Q: How does a nanobody grip a surface where exposed aromatic rings, which favor burial, lie beside lysine and arginine charges, which favor water? That is the problem at this site on a glutaredoxin from a Spirochaetales bacterium.

The target: MFEQVEFTAVPGTKTEHDIAILALSTCGFCKRGMEFLQAQHFAYRFIYLDLIPPELKQKVKEEFKAKFQSSLSYPALVLDRQKMTIGFIKRQWEELLGISTEEIPEVLPSDGTEVD

The starting nanobody: QVQLQESGGGLVQAGGSLRLSCAASGTISSIDQMGWYRQAPGKERELVAGITGGGNTDYADSVKSRFTISRDNAKNTVYLQMNSLKPEDTAVYYCAALIISDDDREYWGQGTQVTVSS

The two are predicted to dock like this:
């Protein structure tokens, strides 16, 4: 999947998953998503689709749609070539990646519950 | 083409509030994410708050609980309510919209100055 394009590898200590990020180089949500992965120490690979030839970008969009029955938008996180999520939504990325959310309670619920 | 027009910036004392608005106009096929970025002198542009078409939001840690992003999809407009403003919130604030079409593109507003005095 996406074998005709070259990803940039980012090292990390968490290497159990193939994490592929489809992004645009000027996209702020894409930056936040990759910063989140780095802060969590995930190894991942990314590509900026706005910086590759348009014909290759179109192939990636077609392959994404064929695999996931969804139009590509940014950032897209593709996990183990089998699951995906679109847009950087921190809790959705945490759930997909199997991360505990206990370090997010900077905006505490009124009842003080820390298990959500 | 698409234009983004910000409004609502200005000078305010610390502890005060401002409400930024950004309306998208022009030939708009599909707006995905909208958001607010800011850039202080000598610093890199950072995402302050973002909102998806479905209404999911994300905030920079430094503004969480003080700022609220909201969106009116019928008007293609995004808002940033900024409360409890601090001098470190001083920056040029930019609206951005990610529009998905046959050519995916991020559009930017011209920026609006927010200055918070102590």
């Amino acid at each position: 999947m996406f074998e005709q394009v070259e990803f940039t590898a980012v090292p990390g200590t968490k290497t159990e998953h193939d994490i592929a990020i489809l992004a645009l180089s000027t996209c702020g949500f894409c930056k936040r998503g990759m910063e989140f992965l780095q802060a969590q120490h995930f190894a991942y690979r990314f590509i900026y689709l706005d910086l590759i030839p348009p014909e290759l970008k179109q192939k990636v969009k077609e392959e994404f749609k064929a695999k996931f029955q969804s139009s590509l938008s940014y950032p897209a996180l593709v996990l183990d070539r089998q699951k995906m999520t679109i847009g950087f939504i921190k809790r959705q990325w945490e759930e997909l990646l199997g991360i505990s959310t206990e370090e997010i309670p900077e905006v505490l619920p009124s009842d003080g519950t820390e298990v959500d | 083409q698409v234009q983004l027009q910000e409004s609502g910036g200005g000078l305010v004392q610390a502890g005060g509030s401002l409400r930024l608005s950004c309306a998208a106009s022009g030939t708009i096929s599909s707006i995905d994410q909208m958001g607010w970025y800011r850039q202080a002198p000598g610093k890199e542009r950072e995402l302050v708050a973002g909102i998806t078409g479905g209404g999911n939001t994300d905030y920079a840690d430094s503004v969480k609980s003080r700022f609220t992003i909201s969106r009116d999809n019928a008007k293609n407009t995004v808002y940033l309510q900024m409360n409890s403003l601090k001098p470190e919130d001083t920056a040029v604030y930019y609206c951005a919209a990610l529009i998905i079409s046959d050519d995916d593109r991020e559009y930017w507003g011209q920026g609006t100055q927010v200055t918070v005095s102590s």

A: Each swap has to be weighed for shape, charge and the cost of shedding water. All structures and outcomes here are computed, with nothing measured in a lab. Numbering runs sequentially along each chain, not by an antibody scheme.

Q: The first trial is Tyr59Ala/Glu106Gln. In CDR2, Tyr59's backbone hydrogen-bonds to target Arg32; in CDR3, Glu106 grazes target Thr26, Cys27 and Gly28. Is the variant likely to gain or lose affinity?

A: Likely neither, so the starting design remains the current lead. The pose shifts, Ala59 loses the hydrogen bond, and Gln106 makes one to target Thr26's backbone, perhaps an even trade.

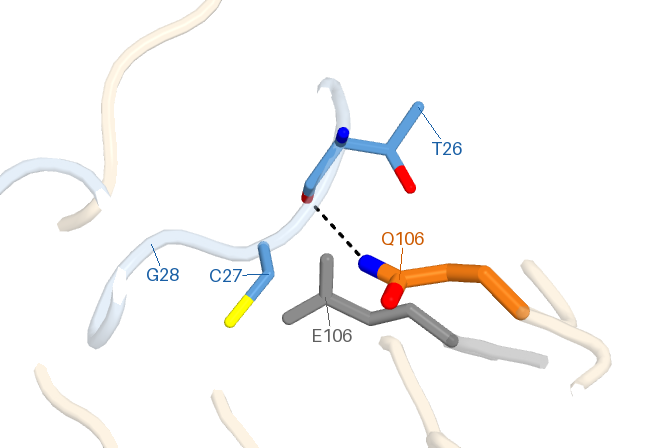
Glu106Gln beside target Thr26, Cys27 and Gly28, with the old side chain gray, the new one orange and target residues blue. The close-ups each come from a single predicted structure, whose polar contacts are dashed; the text follows the consensus of the predictions, so the two can differ.

Q: Take Asn56Ser/Asp104Ala. Asn56 in CDR2 rests on target Ile89. Asp104 in CDR3 touches target Leu24, hydrogen-bonds to Tyr74 and forms salt bridges with Lys57 and Lys61. Does this variant retain less affinity?

A: Yes, far less is predicted, and no reliable pose emerges. Losing the carboxylate between two lysines is the likeliest cause, though Ser56 may contribute.

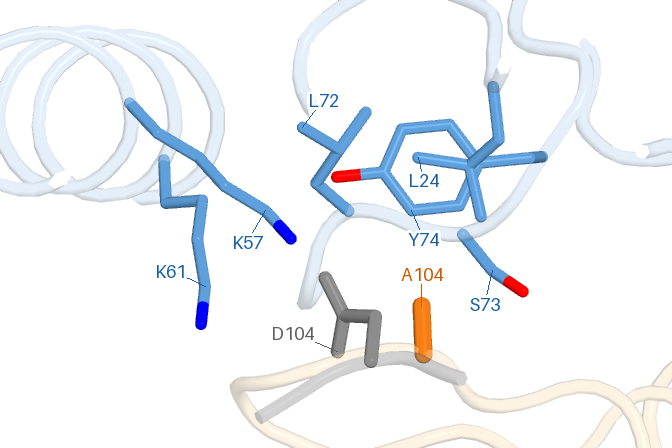
Asp104Ala among target Leu24, Lys57, Lys61 and Tyr74.

Q: Leu98Ser/Asp104Lys replaces that same aspartate and CDR3's Leu98, which lies against target Tyr74. Is this a poorer binder?

A: Yes, a much poorer one by prediction, with no dependable placement. Lys104 probably repels the target's lysines, while serine offers the tyrosine ring little cover.

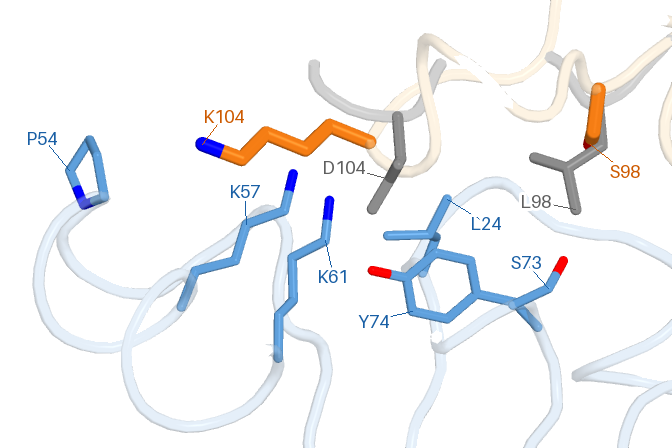
Leu98Ser/Asp104Lys laid onto the earlier design's pose, near target Lys57, Lys61 and Tyr74.

Q: In CDR1, Asp32 hydrogen-bonds to target Ser73, while Gln33 touches target Phe29 and bonds to Tyr74's backbone. Does Asp32His/Gln33Val push affinity up or down?

A: Down, as modelled, and the pose becomes uncertain. Valine's side chain cannot make glutamine's hydrogen bond, which may explain it, but the histidine could also be responsible.

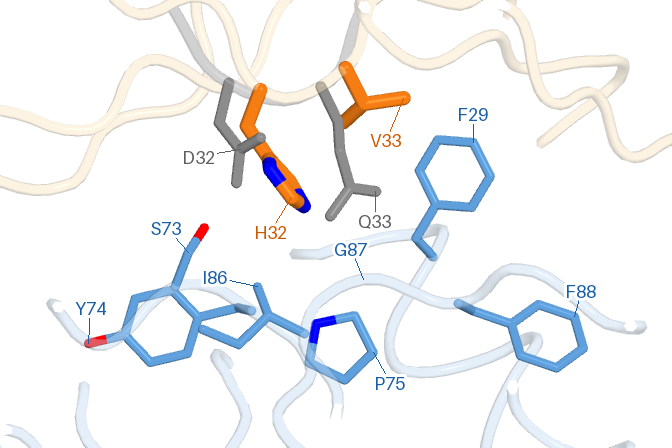
Asp32His/Gln33Val near target Phe29, Ser73 and Tyr74.

Q: Asp32Val/Asp58Asn again alters the partner of target Ser73, plus CDR2's Asp58, which forms a salt bridge with target Arg32 and touches Phe88. What happens to recognition?

A: Predicted recognition is essentially the same, so neither swap is kept. Val32 only brushes target Ser73, suggesting that bond is dispensable. Asn58 meets target Phe29 and hydrogen-bonds to Arg32 and Phe88's backbone, plausibly making up for the salt bridge.

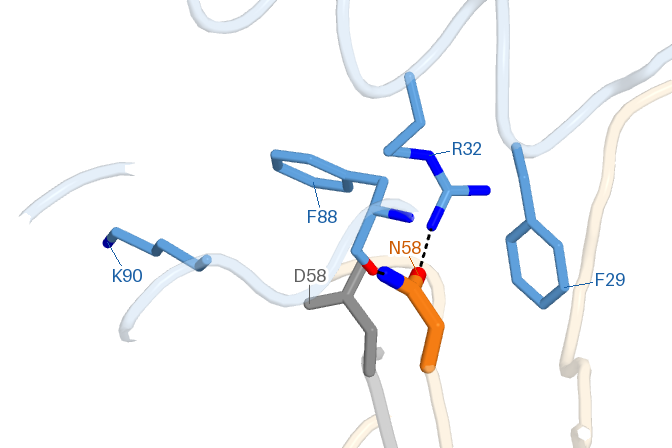
Asp58Asn beside target Phe29, Arg32 and Phe88.

Q: Thr52 in CDR2 just reaches target Ile89, and Glu106 skims target Thr26 through Gly28. Is the binder improved by Thr52Ile/Glu106Leu?

A: It appears so in the prediction, and this becomes the current lead. Ile52 settles against target Phe29 and Ile89, and Leu106 against target Thr26 and Cys27. Turning glancing polar contacts into nonpolar packing probably helps, though neither swap can be credited alone.

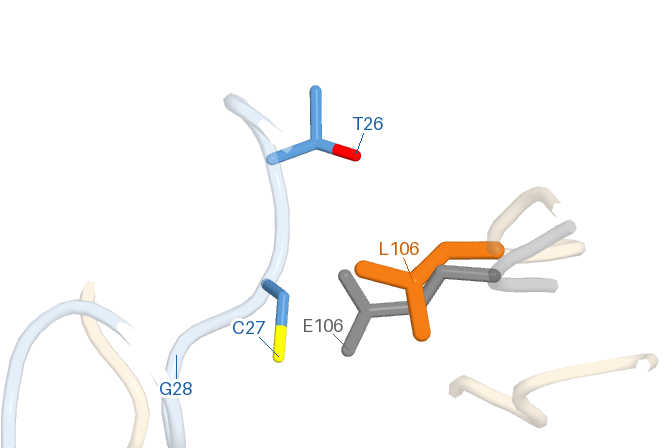
Glu106Leu beside target Thr26, Cys27 and Gly28.

Q: In CDR3, Ile100 leans on target Ser73 and Tyr74, and Arg105 grazes target Leu24. Should Ile100Tyr/Arg105His gain or lose affinity?

A: It is likely to lose affinity. Tyr100 only skims target Ser71 and Leu72, His105 has no stable contact, and binder Leu106 leaves target Cys27. The bulky tyrosine may unsettle the loop.

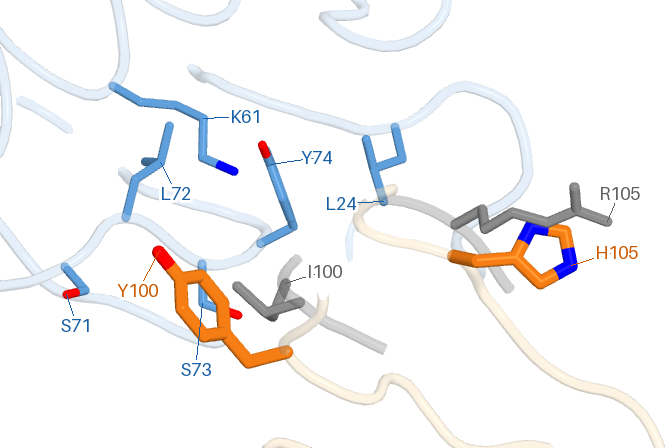
Ile100Tyr/Arg105His near target Leu24, Ser71, Leu72, Ser73 and Tyr74.

Q: Binder Asp58 now touches target Phe29 while pairing with Arg32, and Leu106 covers target Thr26 and Cys27. Does Asp58Leu/Leu106Glu retain less affinity than the current lead?

A: Yes, it is expected to retain less. Leu58 contacts target Phe29, Arg32 and Phe88, and Glu106 hydrogen-bonds to target Thr26. These apparently fail to repay the lost salt bridge and leucine packing.

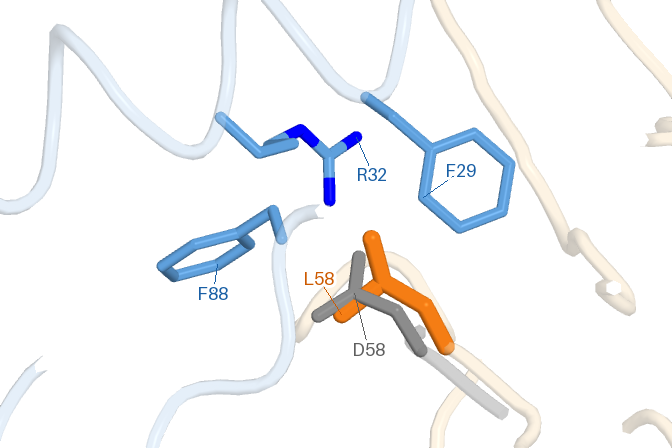
Asp58Leu among target Phe29, Arg32 and Phe88.

Q: Gly50 in CDR2 lies just within reach of target Phe29, and the backbone of CDR3's Ser101 bonds to target Lys61. Does Gly50Arg/Ser101Asn make a poorer binder?

A: Yes, far poorer in the model, with no trustworthy pose. Arginine may not fit where glycine sits, although Asn101 cannot be ruled out.

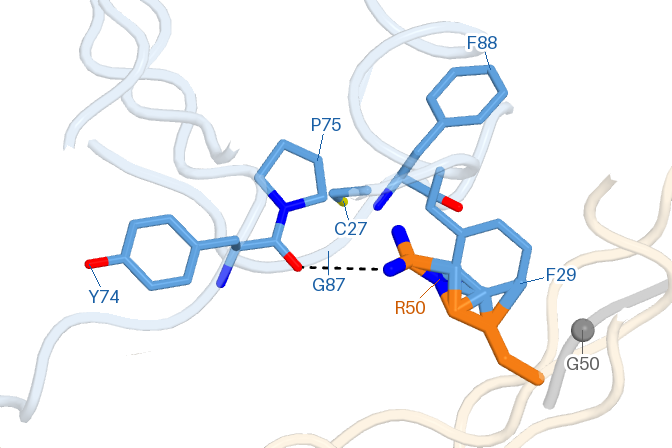
Gly50Arg near target Phe29, Tyr74 and Pro75.

Q: Binder Asp104 currently engages target Leu24, Lys61 and Tyr74, with Arg105 brushing that same leucine. Which way does Asp104Gly/Arg105Leu move affinity?

A: Sharply down, by prediction, and the docking is unresolved. Glycine removes the salt bridge and hydrogen bond and may loosen CDR3, consistent with the earlier losses involving this aspartate.

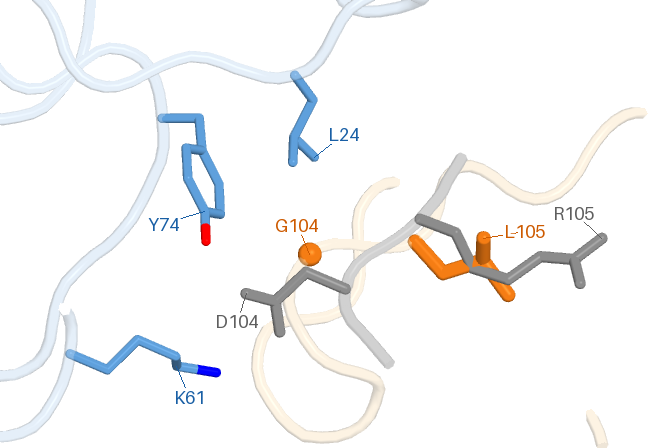
Asp104Gly/Arg105Leu laid onto the earlier design's pose, near target Leu24, Lys61 and Tyr74.

Q: Ile51 in CDR2 hardly meets target Phe29, while Ile100 sits against target Ser73 and Tyr74. How does Ile51Leu/Ile100Asn affect recognition?

A: Predicted recognition improves greatly, making this the current lead. Leu51 remains marginal and Asn100 has no lasting target contact, so their own contacts do not explain it. Binder Asp104, however, leaves target Leu24 and now pairs with both Lys57 and Lys61. CDR3 may sit better, though the Lys57 bridge also appears in losing variants.

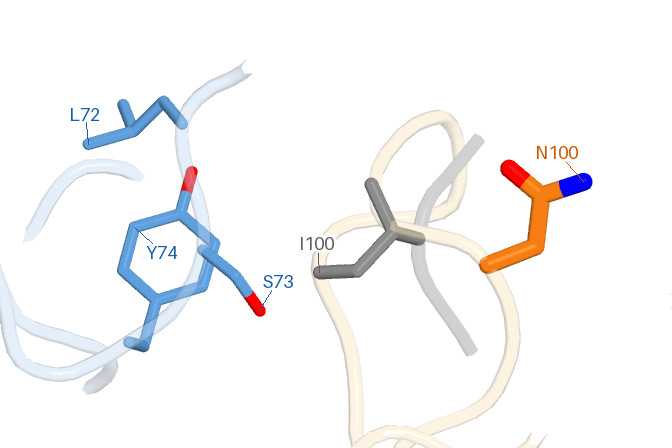
Ile100Asn near target Leu72, Ser73 and Tyr74.

Q: Arg105Ser/Leu106Phe replaces the arginine grazing target Leu24 and the leucine on target Thr26 and Cys27. Is a gain or loss of affinity likely?

A: A large loss is likely. Ser105 makes no consistent contact, while Phe106 keeps leucine's partners and adds target Leu24. The contacts leave the drop unexplained.

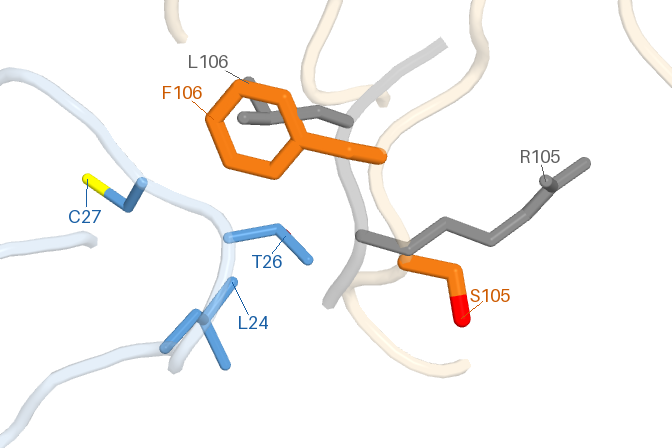
Arg105Ser/Leu106Phe beside target Leu24, Thr26 and Cys27.

Q: In CDR2, Gly54 has no regular partner, whereas Asp58 holds target Phe29 and Arg32. Does Gly54Asn/Asp58Gln retain less affinity?

A: Yes, computed affinity falls. Asn54 stays unengaged, and Gln58 touches target Phe29 and Phe88 but loses Arg32. Compared with the tolerated asparagine, glutamine may be too long to bond with that arginine.

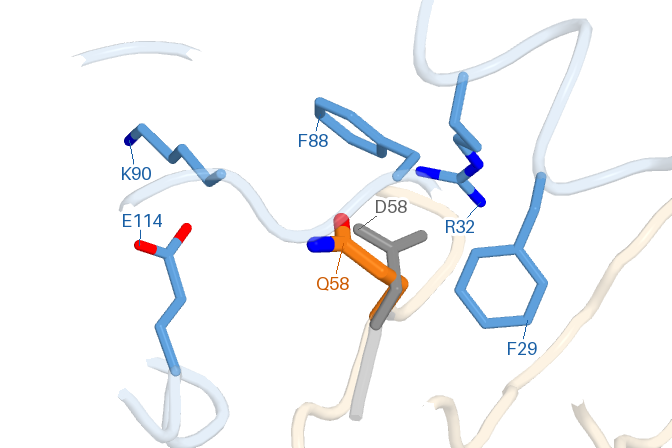
Asp58Gln near target Phe29, Arg32 and Phe88.

Q: Binder Tyr59 now only brushes target Arg32, and Leu98 still rests on target Tyr74. Is Tyr59Ile/Leu98Lys a poorer binder?

A: Yes, it is predicted to be much poorer, without a credible pose. Burying a charge where leucine meets the ring is probably costly, especially as position 59 accepts alanine in an earlier pairing.

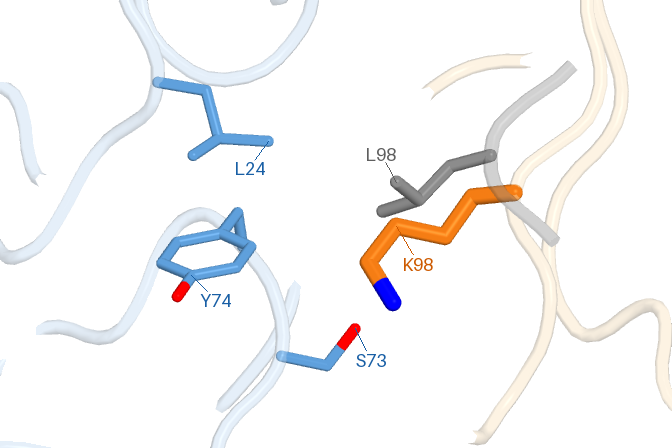
Leu98Lys near target Leu24, Ser73 and Tyr74.

Q: Asn56Asp/Leu106Ile changes the asparagine on target Ile89 and the leucine on target Thr26 and Cys27. Does affinity go up or down?

A: Far down, as modelled. Both residues keep their partners and Ile106 adds target Leu24, so contacts offer no clear cause. A charge beside nonpolar target Ile89, or isoleucine's different branching, might be unfavorable.

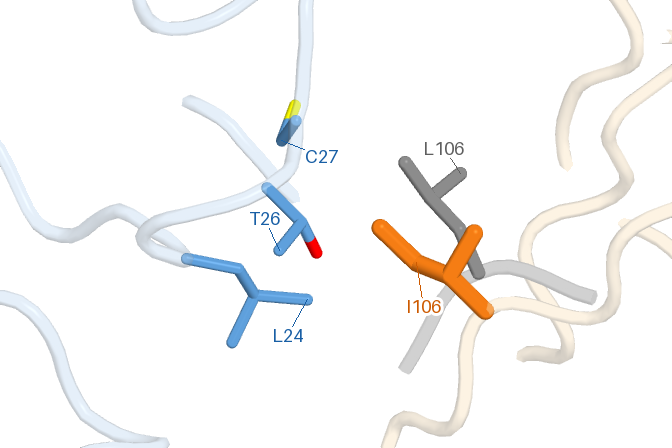
Leu106Ile beside target Leu24, Thr26 and Cys27.

Q: The binder's Thr57 in CDR2 has no settled contact, while Asp104 holds target Lys57, Lys61 and Tyr74. What does Thr57His/Asp104Phe do to recognition?

A: Recognition is predicted to suffer badly, with no convincing arrangement. Phenylalanine can replace neither the salt bridges nor the hydrogen bond, the probable reason.

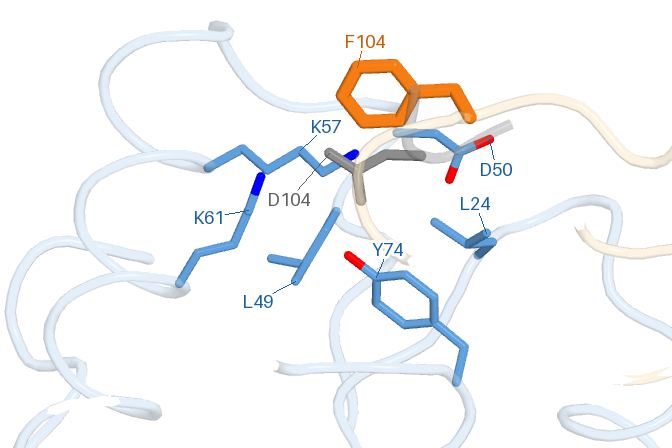
Asp104Phe among target Leu24, Lys57, Lys61 and Tyr74.

Q: Binder Gln33 still meets target Phe29 and Tyr74's backbone, while Ser101 now only grazes target Lys61. Is the binder improved by Gln33Met/Ser101Asn?

A: It appears not; predicted binding worsens greatly and the pose is unreliable. Methionine has similar reach but no amide, pointing to the lost hydrogen bond. Yet both trials containing Asn101 fare badly, so the cause stays ambiguous.

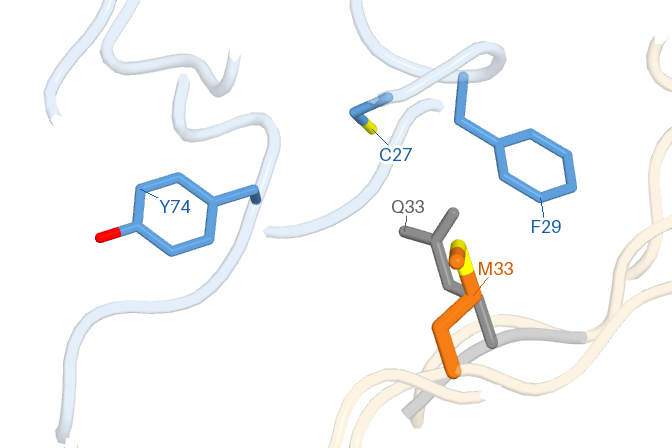
Gln33Met near target Cys27, Phe29 and Tyr74.

Q: Which design comes out best overall?

A: The one carrying Ile51Leu/Thr52Ile/Ile100Asn/Glu106Leu, which is predicted to bind far better than the start and has a confidently modelled interface.

Its sequence: QVQLQESGGGLVQAGGSLRLSCAASGTISSIDQMGWYRQAPGKERELVAGLIGGGNTDYADSVKSRFTISRDNAKNTVYLQMNSLKPEDTAVYYCAALINSDDDRLYWGQGTQVTVSS

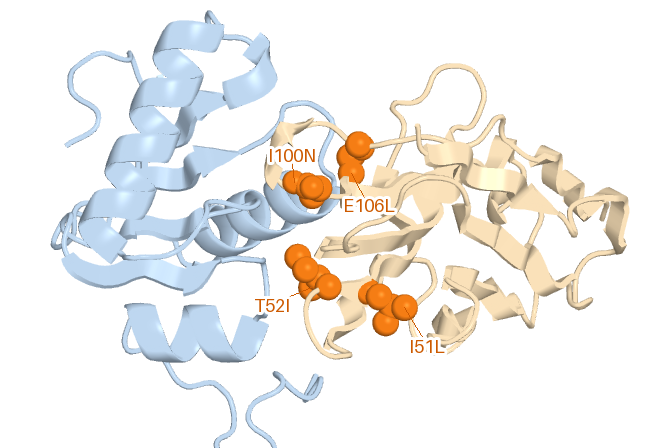
The whole final complex, with the target pale blue, the binder pale orange and side chains that differ from the start as orange spheres.

Q: What does this target want from a binder?

A: The predictions most consistently favor aspartate at binder position 104, bridging target Lys57 and Lys61 and bonding to Tyr74. They also favor glutamine at 33 for target Tyr74's backbone, and a short polar side chain at 58, aspartate or perhaps asparagine, for target Arg32.

Around these they favor nonpolar packing: Leu98 on target Tyr74, Ile52 on target Phe29 and Gly87, and Leu106 on target Thr26 and Cys27. Neutral Asn56 covers target Ile89, and the binder's Leu51/Asn100 pair seems to help indirectly. Framework Tyr37 and Leu47 meet the target helix bearing Gly28, but are never varied.

The predictions argue against replacing Asp104, putting polar residues at 98, and adding bulk at 50 or 100, and they suggest caution with asparagine at 101 and phenylalanine or isoleucine at 106. Because swaps come in pairs, each single-position preference is an inference, and extra contacts alone do not ensure better predicted binding.